Student: The target is the Adenylyl/Guanylyl and SMODS C-terminal sensor domain-containing protein from Robertmurraya siralis.

Target sequence: MDVRYELYNQTKSTKLTYRTNRKNERLSPKRCSLLFEAVHNVPAPYEIVWKVNNKSDEEQDINDLGHSTKYQYYEGSFHWEGTVYKGIHSMTVRIVKNRNVVAKKEVLVTII

Starting antibody Fv, numbered sequentially along each chain: VH: QVQLQQWGAGLLKPSETLSLTCGVYGESVFPSLWSWVRQPPGKRLEWIGEIFYPRTLKYHPSLKSRVTISLDMSKNQFSLNLTSVTAADTAVYFCARVEQKNGNRLDPWGQGTLVTVSS VL: DIQMTQSPSFVSASVGDRVTITCRASQGILKSVAWYQQKPGKAPKLVIYAASNLHSGVPSRFSGSGSGTEFTLTISSLQPEDFATYYCQHGYGPRSFGQGTKLEIK

Backbone model:
């Protein structure tokens, strides 16, 4: 499984260009939106679970200390998240089939 | 509350292009998932396809070569084009929003448009 | 592609009766089933989603159950306004519907 993401403005209407640091790591501004895509060939039925772990340098709202969204079906292969807190965050994607994790990927996102 | 209203020509000749539009009220068409479904007289509902702007178009394999679903952000509308129609395309056509969170389902639906293809 | 098969095709029942409609999937689909009510000349209305969740505003006499390949819609005490055709739908692409169950009131 591969997981990609693209940067959009806050209203999700315009795709934006990433800035990169000296190590060619992508940098995402605050007050934007990220569209994640999970690329896989897992046959139905399955569930896709998206989990955000915030590793921010800023104080976080307690409601933002990690959350998950569960999608059944191929539509769950796309997932939106807002860029709220500066720092390095993780998006963990798991595909669950017959109560077993059959694919897993973690992607790091730097918000500036 | 989201409401859907649909419009378009209801009487076609064979080989013409079916063109229907669905207006969305109370929500932006972006970033939601939108669908077209049809129902031939006295028969089951048949899913045609869906759009998740800006990335994904999905069509029923049997219609893929003739169907186009598109989205107009400025008018808050999405549309269905079906080319080269025959009498087999006579049906009531519905637009619907696809809700994905906590289980996939169609809600709400448009009012329906009867499209008749003459012989 | 996943096929949905409904039974029975018709139900004739009296007000107050308990009615059960069955839908079978050609392969396992977990709980990815929605049920719709459609009256003549109208668009379908959502009744049940995710096999057992009652849609907002639907009377509590409606219930759904099932997992895997076999699913049911139950009306515990039939009312005159429940006269309609009922469809199940699986949530995987390409989506498909059952052939419908027409419920007639005696």
């Amino acid at each position: 499984m591969d997981v990609r993401y693209e940067l959009y403005n806050q209203t999700k209407s315009t795709k934006l260009t990433y800035r990169t640091n000296r190590k060619n790591e992508r940098l995402s501004p605050k007050r934007c939106s990220l569209l994640f895509e999970a690329v896989h060939n897992v046959p139905a039925p399955y569930e896709i679970v998206w989990k955000v772990n915030n590793k921010s340098d800023e104080e976080q709202d307690i409601n933002d200390l990690g959350h998950s969204t569960k999608y059944q079906y191929y539509e769950g292969s796309f997932h939106w998240e807002g860029t709220v807190y500066k720092g390095i965050h993780s998006m963990t994607v798991r595909i669950v089939k017959n109560r077993n994790v059959v694919a897993k990927k973690e992607v790091l996102v730097t918000i500036i | 509350q989201v409401q859907l209203q649909q419009w378009g020509a209801g009487l076609l000749k064979p080989s013409e292009t079916l063109s229907l539009t669905c207006g969305v009220y109370g929500e932006s068409v972006f970033p939601s998932l939108w669908s077209w479904v049809r129902q031939p007289p006295g028969k089951r509902l048949e899913w045609i396809g869906e759009i998740f702007y800006p990335r994904t178009l999905k069509y029923h394999p049997s219609l893929k070569s003739r169907v186009t679903i598109s989205l107009d952000m400025s008018k808050n509308q999405f549309s269905l084009n079906l080319t080269s129609v025959t009498a087999a395309d006579t049906a009531v056509y519905f637009c619907a929003r696809v809700e994905q969170k906590n289980g996939n389902r169609l809600d709400p639906w448009g009012q329906g448009t009867l499209v008749t293809v003459s012989s | 592609d996943i096929q949905m098969t409904q039974s029975p095709s018709f139900v004739s029942a009296s007000v107050g009766d308990r009615v059960t409609i069955t839908c079978r999937a050609s392969q396992g689909i977990l709980k990815s089933v929605a049920w719709y009510q459609q009256k003549p000349g109208k668009a379908p209305k959502l009744v049940i989603y995710a096999a057992s969740n009652l849609h907002s505003g639907v009377p509590s006499r409606f219930s759904g159950s099932g997992s895997g390949t076999e699913f049911t819609l139950t009306i515990s005490s039939l009312q005159p306004e429940d006269f309609a055709t009922y469809y199940c739908q699986h949530g995987y692409g390409p989506r498909s519907f059952g052939q419908g169950t027409k419920l007639e009131i005696k």

Tutor: All structures and outcomes here are computed predictions, plausible but unverified by measurement.

Student: Light-chain Gly93, in CDR-L3, grazes target Tyr74. What does G93S do to binding?

Tutor: Predicted binding holds steady, so the starting design remains our template, the best so far. Serine also just grazes Tyr74, while heavy-chain Leu33 and light-chain Arg95 lose target Glu75.

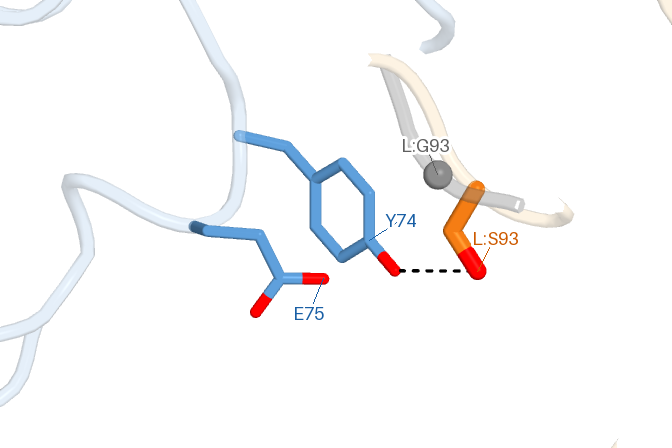
Light-chain G93S near target Tyr74 and Glu75, with the old residue gray, the new orange and the target blue. Here and below, any dashes link polar atoms that lie close in one sampled model; only those that persist from model to model count as bonds in the text.

Student: Nearby, light-chain Gly91 lightly touches target Tyr73 and Glu75. Is G91E an upgrade?

Tutor: No, a predicted downgrade, with no reliable pose. Glutamate may crowd the site or repel Glu75.

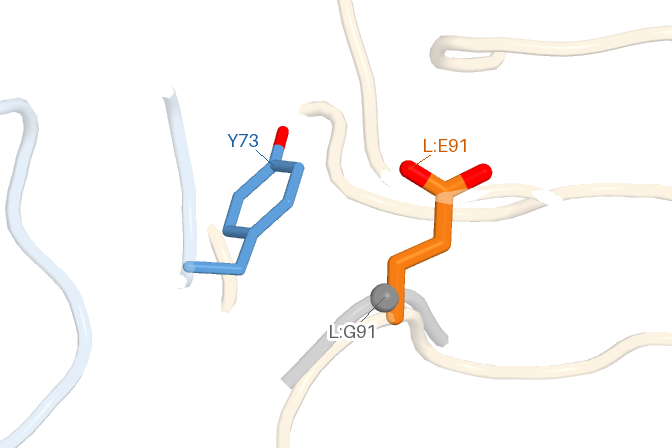
Light-chain G91E beside target Tyr73.

Student: Back to light-chain Gly93, beside target Tyr74. Would ordering G93F give me a better binder?

Tutor: Yes, a better predicted binder, and the new template. Phenylalanine makes no steady contact, but the pose shifts. Heavy-chain Gln100 and Lys101 meet target Tyr73, and heavy-chain Asn102 forms a backbone hydrogen bond with target Gln72, though some other contacts go. The benefit is probably indirect.

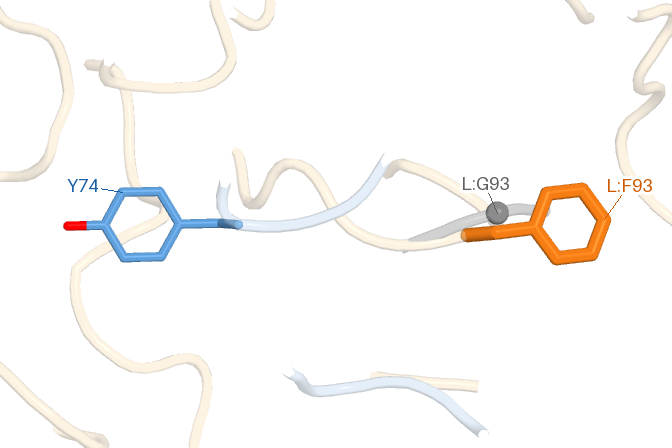
Light-chain G93F beside target Tyr74.

Student: Light-chain Tyr92 lies against target Ala44, Pro45, Tyr74 and Glu75, hydrogen-bonding to the Tyr46 and Tyr74 backbones. Light-chain Ile29 has no steady contact, and heavy-chain Thr56 brushes target Phe78. Do light-chain Y92W and I29L with heavy-chain T56N leave binding intact?

Tutor: No, they severely impair predicted binding. No dependable pose emerges. Losing tyrosine's hydrogen bonds or disturbing CDR-L1 might matter, but no swap can be singled out.

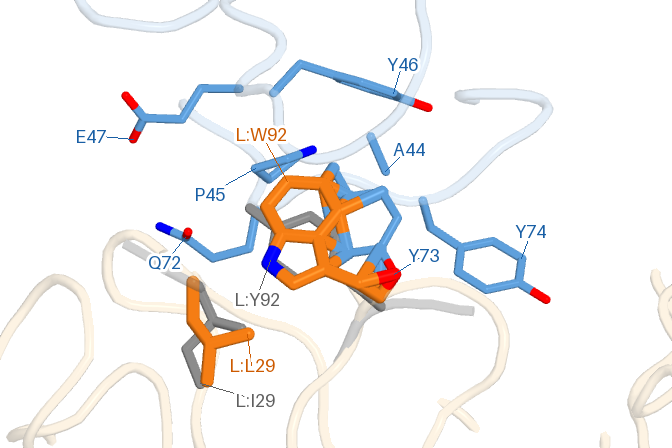
Light-chain Y92W and I29L with target Ala44 to Glu47 and Gln72 to Tyr74.

Student: Heavy-chain Arg55, in CDR-H2, forms salt bridges with target Glu6 and Glu37 and rests on Phe78. Could you check whether R55V gives the target a stronger partner?

Tutor: It gives a far weaker one in the prediction, without a trustworthy pose. Short, neutral valine cannot form those bridges, which this template may depend on.

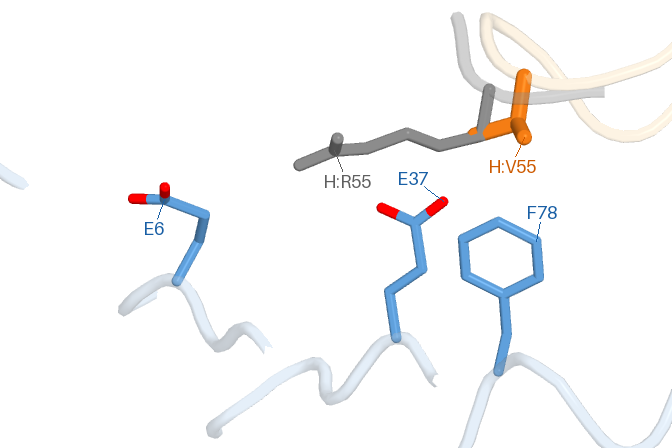
Heavy-chain R55V with target Glu6, Glu37 and Phe78.

Student: Heavy-chain Tyr53 and Glu99 lack steady contacts, while light-chain Tyr92 still spans the target's Pro45 and Tyr74 patches. What do heavy-chain Y53L and E99D with light-chain Y92W do to binding?

Tutor: They strengthen predicted binding and join the template. In a shifted pose, tryptophan covers target Ala44, Pro45, Tyr46, Gln72, Tyr73 and Tyr74. Heavy-chain Glu50 and Lys58 regain Tyr74, the new leucine grazes target Leu35, and aspartate makes no steady contact. The broad ring plausibly suits this aromatic patch, but Y92W also appeared in a losing combination, so its companions matter.

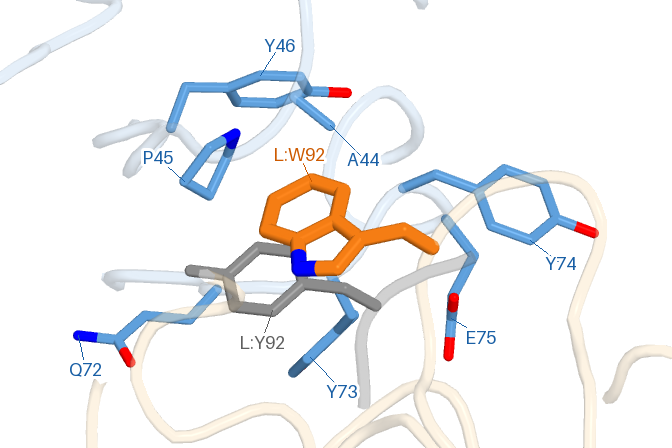
Light-chain Y92W with target Ala44 to Tyr46 and Gln72 to Glu75.

Student: Heavy-chain Glu50 hydrogen-bonds to target Tyr74, and light-chain Leu30, in CDR-L1, nestles against target Pro45, Tyr46 and Gln72. Is heavy-chain E50M with light-chain L30V an upgrade?

Tutor: No, a large predicted downgrade. Methionine trades the hydrogen bond for contact with target Glu75, and the shorter valine misses Tyr46. Either loss could contribute.

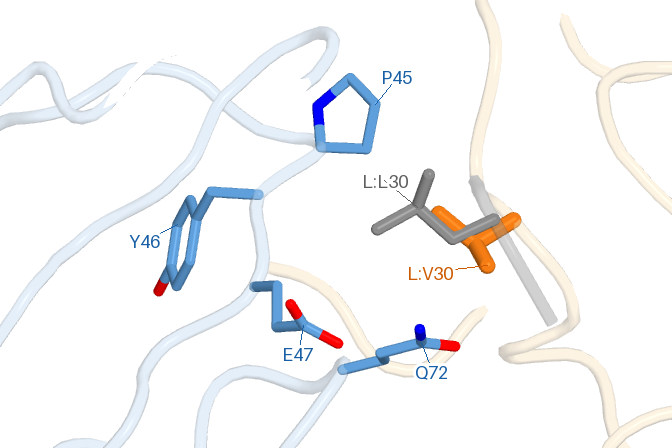
Light-chain L30V with target Pro45, Tyr46, Glu47 and Gln72.

Student: In CDR-H3, heavy-chain Asn102 skims target Tyr73, to which heavy-chain Gly103 makes a backbone hydrogen bond. Light-chain Lys31 bonds likewise to target Gln72. Would heavy-chain N102L and G103I with light-chain K31L give me a better binder?

Tutor: No, a worse one is expected. Heavy-chain Leu102 and Ile103 lean on target Glu75 and Tyr73 respectively, while light-chain Leu31 hardly reaches Gln72. Both hydrogen bonds vanish, along with those from light-chain Ser32 and Gly91. Greasy contact apparently cannot replace that network.

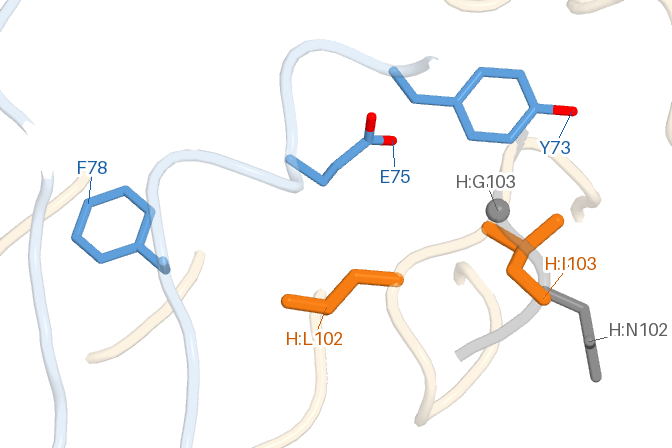
Heavy-chain N102L and G103I near target Tyr73, Glu75 and Phe78, with the old binder overlaid on the new pose.

Student: Heavy-chain Phe30, in CDR-H1, touches target Lys12 and Ser13, and heavy-chain Leu106 has no steady contact. Do F30D and L106F leave binding intact?

Tutor: Yes, and they improve it in the prediction, so both carry forward. Neither new residue steadily touches the target, and heavy-chain Arg55 now sits near the like-charged target Lys15. The contacts don't explain this gain.

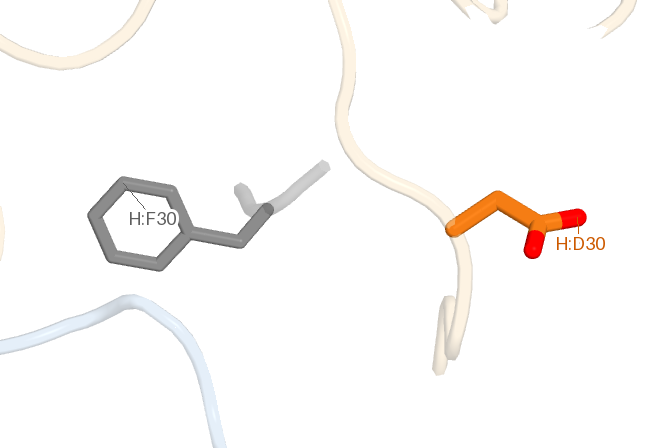
Heavy-chain F30D, with the old binder overlaid on the new pose and no target residue close enough to draw.

Student: Heavy-chain Pro31 rests on target Lys12 and Trp80, heavy-chain Thr56 on target Phe78, and light-chain Leu30 on target Pro45, Tyr46 and Gln72. Do heavy-chain P31E and T56R with light-chain L30W make a stronger partner?

Tutor: No, a much weaker predicted partner, with no convincing pose. Each swap enlarges a contacting residue, so crowding is possible.

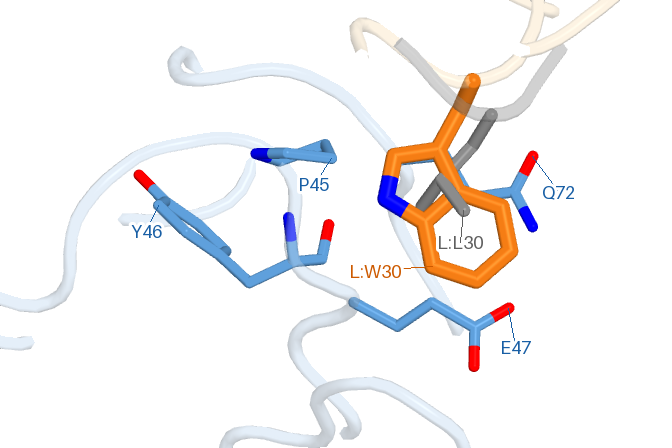
Light-chain L30W with target Pro45, Tyr46, Glu47 and Gln72.

Student: Heavy-chain Thr56 still touches target Phe78, while light-chain Val33 has no steady contact. What do heavy-chain T56N and light-chain V33L do to binding?

Tutor: Nothing notable is predicted, and the template stays. Asparagine keeps Phe78, leucine adds no steady contact, and heavy-chain Met73 loses target Ser13. Another small polar residue seems acceptable beside Phe78 in this template.

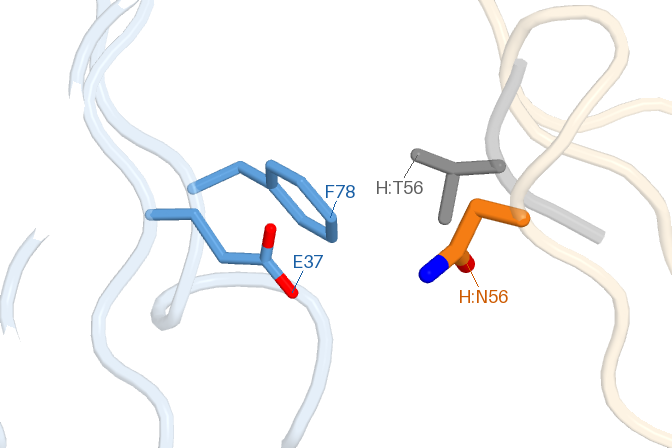
Heavy-chain T56N with target Glu37 and Phe78.

Student: Heavy-chain Glu50 bonds to target Tyr74, heavy-chain Gln100 bonds to target Phe78's backbone, and light-chain Trp92 covers the aromatic patch. Are heavy-chain E50M and Q100L with light-chain W92V an upgrade?

Tutor: No, a steep predicted downgrade. The pose moves, with methionine against target Glu75, leucine against Tyr71 and Glu75, and valine keeping only Tyr73. Lost hydrogen bonds and reduced coverage may both contribute.

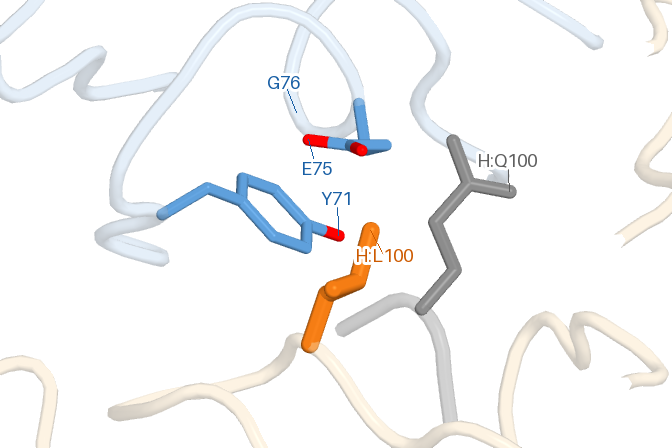
Heavy-chain Q100L near target Tyr71, Glu75 and Gly76, with the old binder overlaid on the new pose.

Student: Heavy-chain Phe52, in CDR-H2, presses against target Phe78. Would ordering F52L give me a better binder?

Tutor: No, an equivalent one is predicted, so phenylalanine stays. Leucine keeps the contact, suggesting that hydrophobic bulk suffices without a ring.

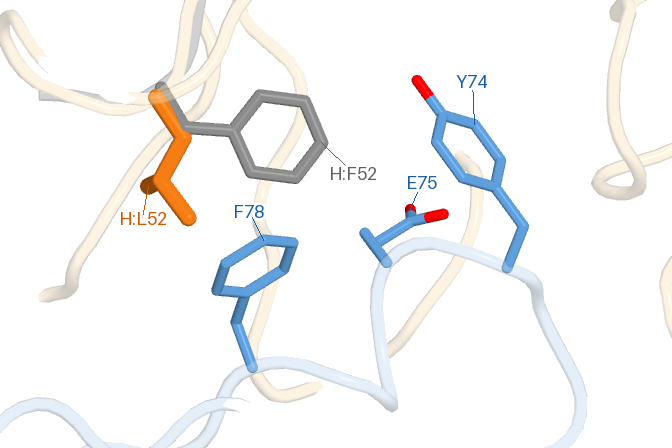
Heavy-chain F52L with target Tyr74, Glu75 and Phe78.

Student: Heavy-chain Gln100 hydrogen-bonds to target Phe78's backbone. Does Q100N leave binding intact?

Tutor: No, it impairs modelled binding. Asparagine merely brushes target Tyr71, Tyr73 and Trp80. It offers the same amide on a chain one carbon shorter, probably too short for the bond.

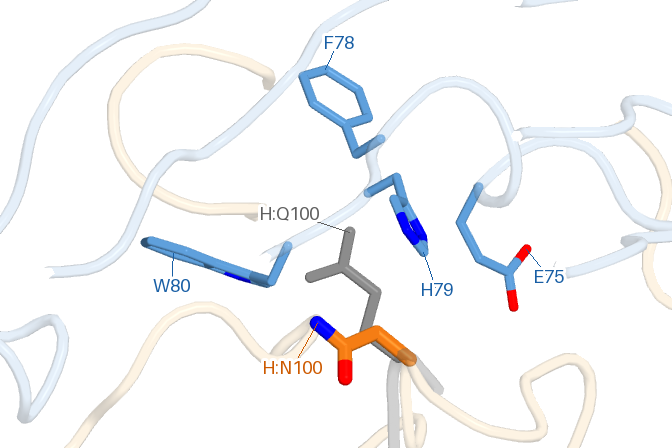
Heavy-chain Q100N with target Glu75, Phe78, His79 and Trp80.

Student: Heavy-chain Arg55 sits near target Lys15. Light-chain Arg95 touches target Tyr74 and forms a salt bridge with Glu75. Could you check whether heavy-chain R55K with light-chain R95G makes a stronger partner?

Tutor: It makes a far weaker predicted partner, with no reliable pose. Glycine cannot keep the salt bridge, a plausible cause, though the lysine's effect isn't separated.

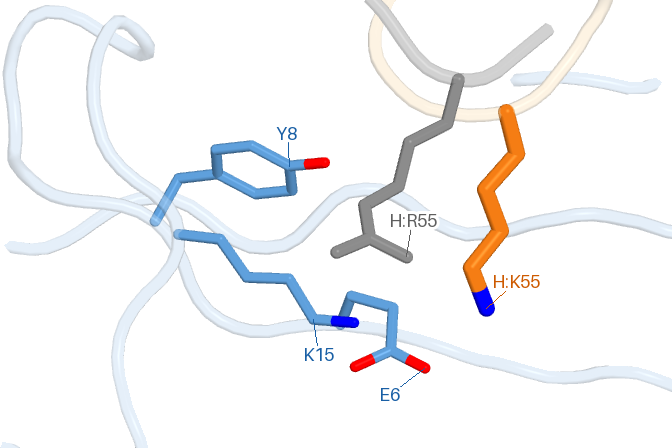
Heavy-chain R55K near target Glu6, Tyr8 and Lys15, with the variant overlaid on the earlier pose.

Student: Which design is best overall?

Tutor: The one carrying heavy-chain F30D, Y53L, E99D and L106F with light-chain Y92W and G93F. It is predicted to be far better than the start, with moderate confidence in its interface.

Final sequence: VH: QVQLQQWGAGLLKPSETLSLTCGVYGESVDPSLWSWVRQPPGKRLEWIGEIFLPRTLKYHPSLKSRVTISLDMSKNQFSLNLTSVTAADTAVYFCARVDQKNGNRFDPWGQGTLVTVSS VL: DIQMTQSPSFVSASVGDRVTITCRASQGILKSVAWYQQKPGKAPKLVIYAASNLHSGVPSRFSGSGSGTEFTLTISSLQPEDFATYYCQHGWFPRSFGQGTKLEIK

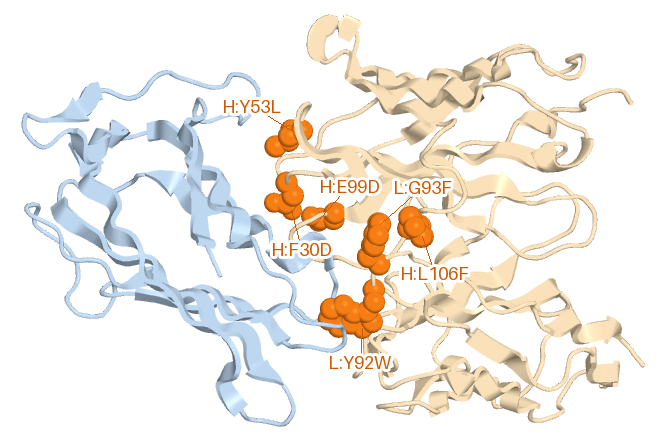
The final complex, with the target pale blue, the binder pale orange and the changed side chains as orange spheres.

Student: So what does this target want from a binder?

Tutor: The predictions favor hydrophobic cover over target Ala44 to Tyr46 and Gln72 to Tyr74, from a large aromatic at light-chain 92 and leucine at light-chain 30. They also favor phenylalanine at light-chain 93, which ends up against Tyr74. Heavy-chain 52 can meet target Phe78 with phenylalanine or leucine, while heavy-chain Pro31 covers target Trp80.

Around these, they favor well-placed polar partners: heavy-chain Gln100 for target Phe78's backbone, heavy-chain Glu50 for target Tyr74, light-chain Arg95 for target Glu75, and backbone hydrogen bonds from glycines at light-chain 91 and heavy-chain 103.

Single swaps argue against glutamate at light-chain 91, a shorter amide at heavy-chain 100 and, in an earlier pose, valine at heavy-chain 55. Combined swaps suggest, less certainly, avoiding trades of hydrogen bonds for grease and sharp size changes at snug contacts.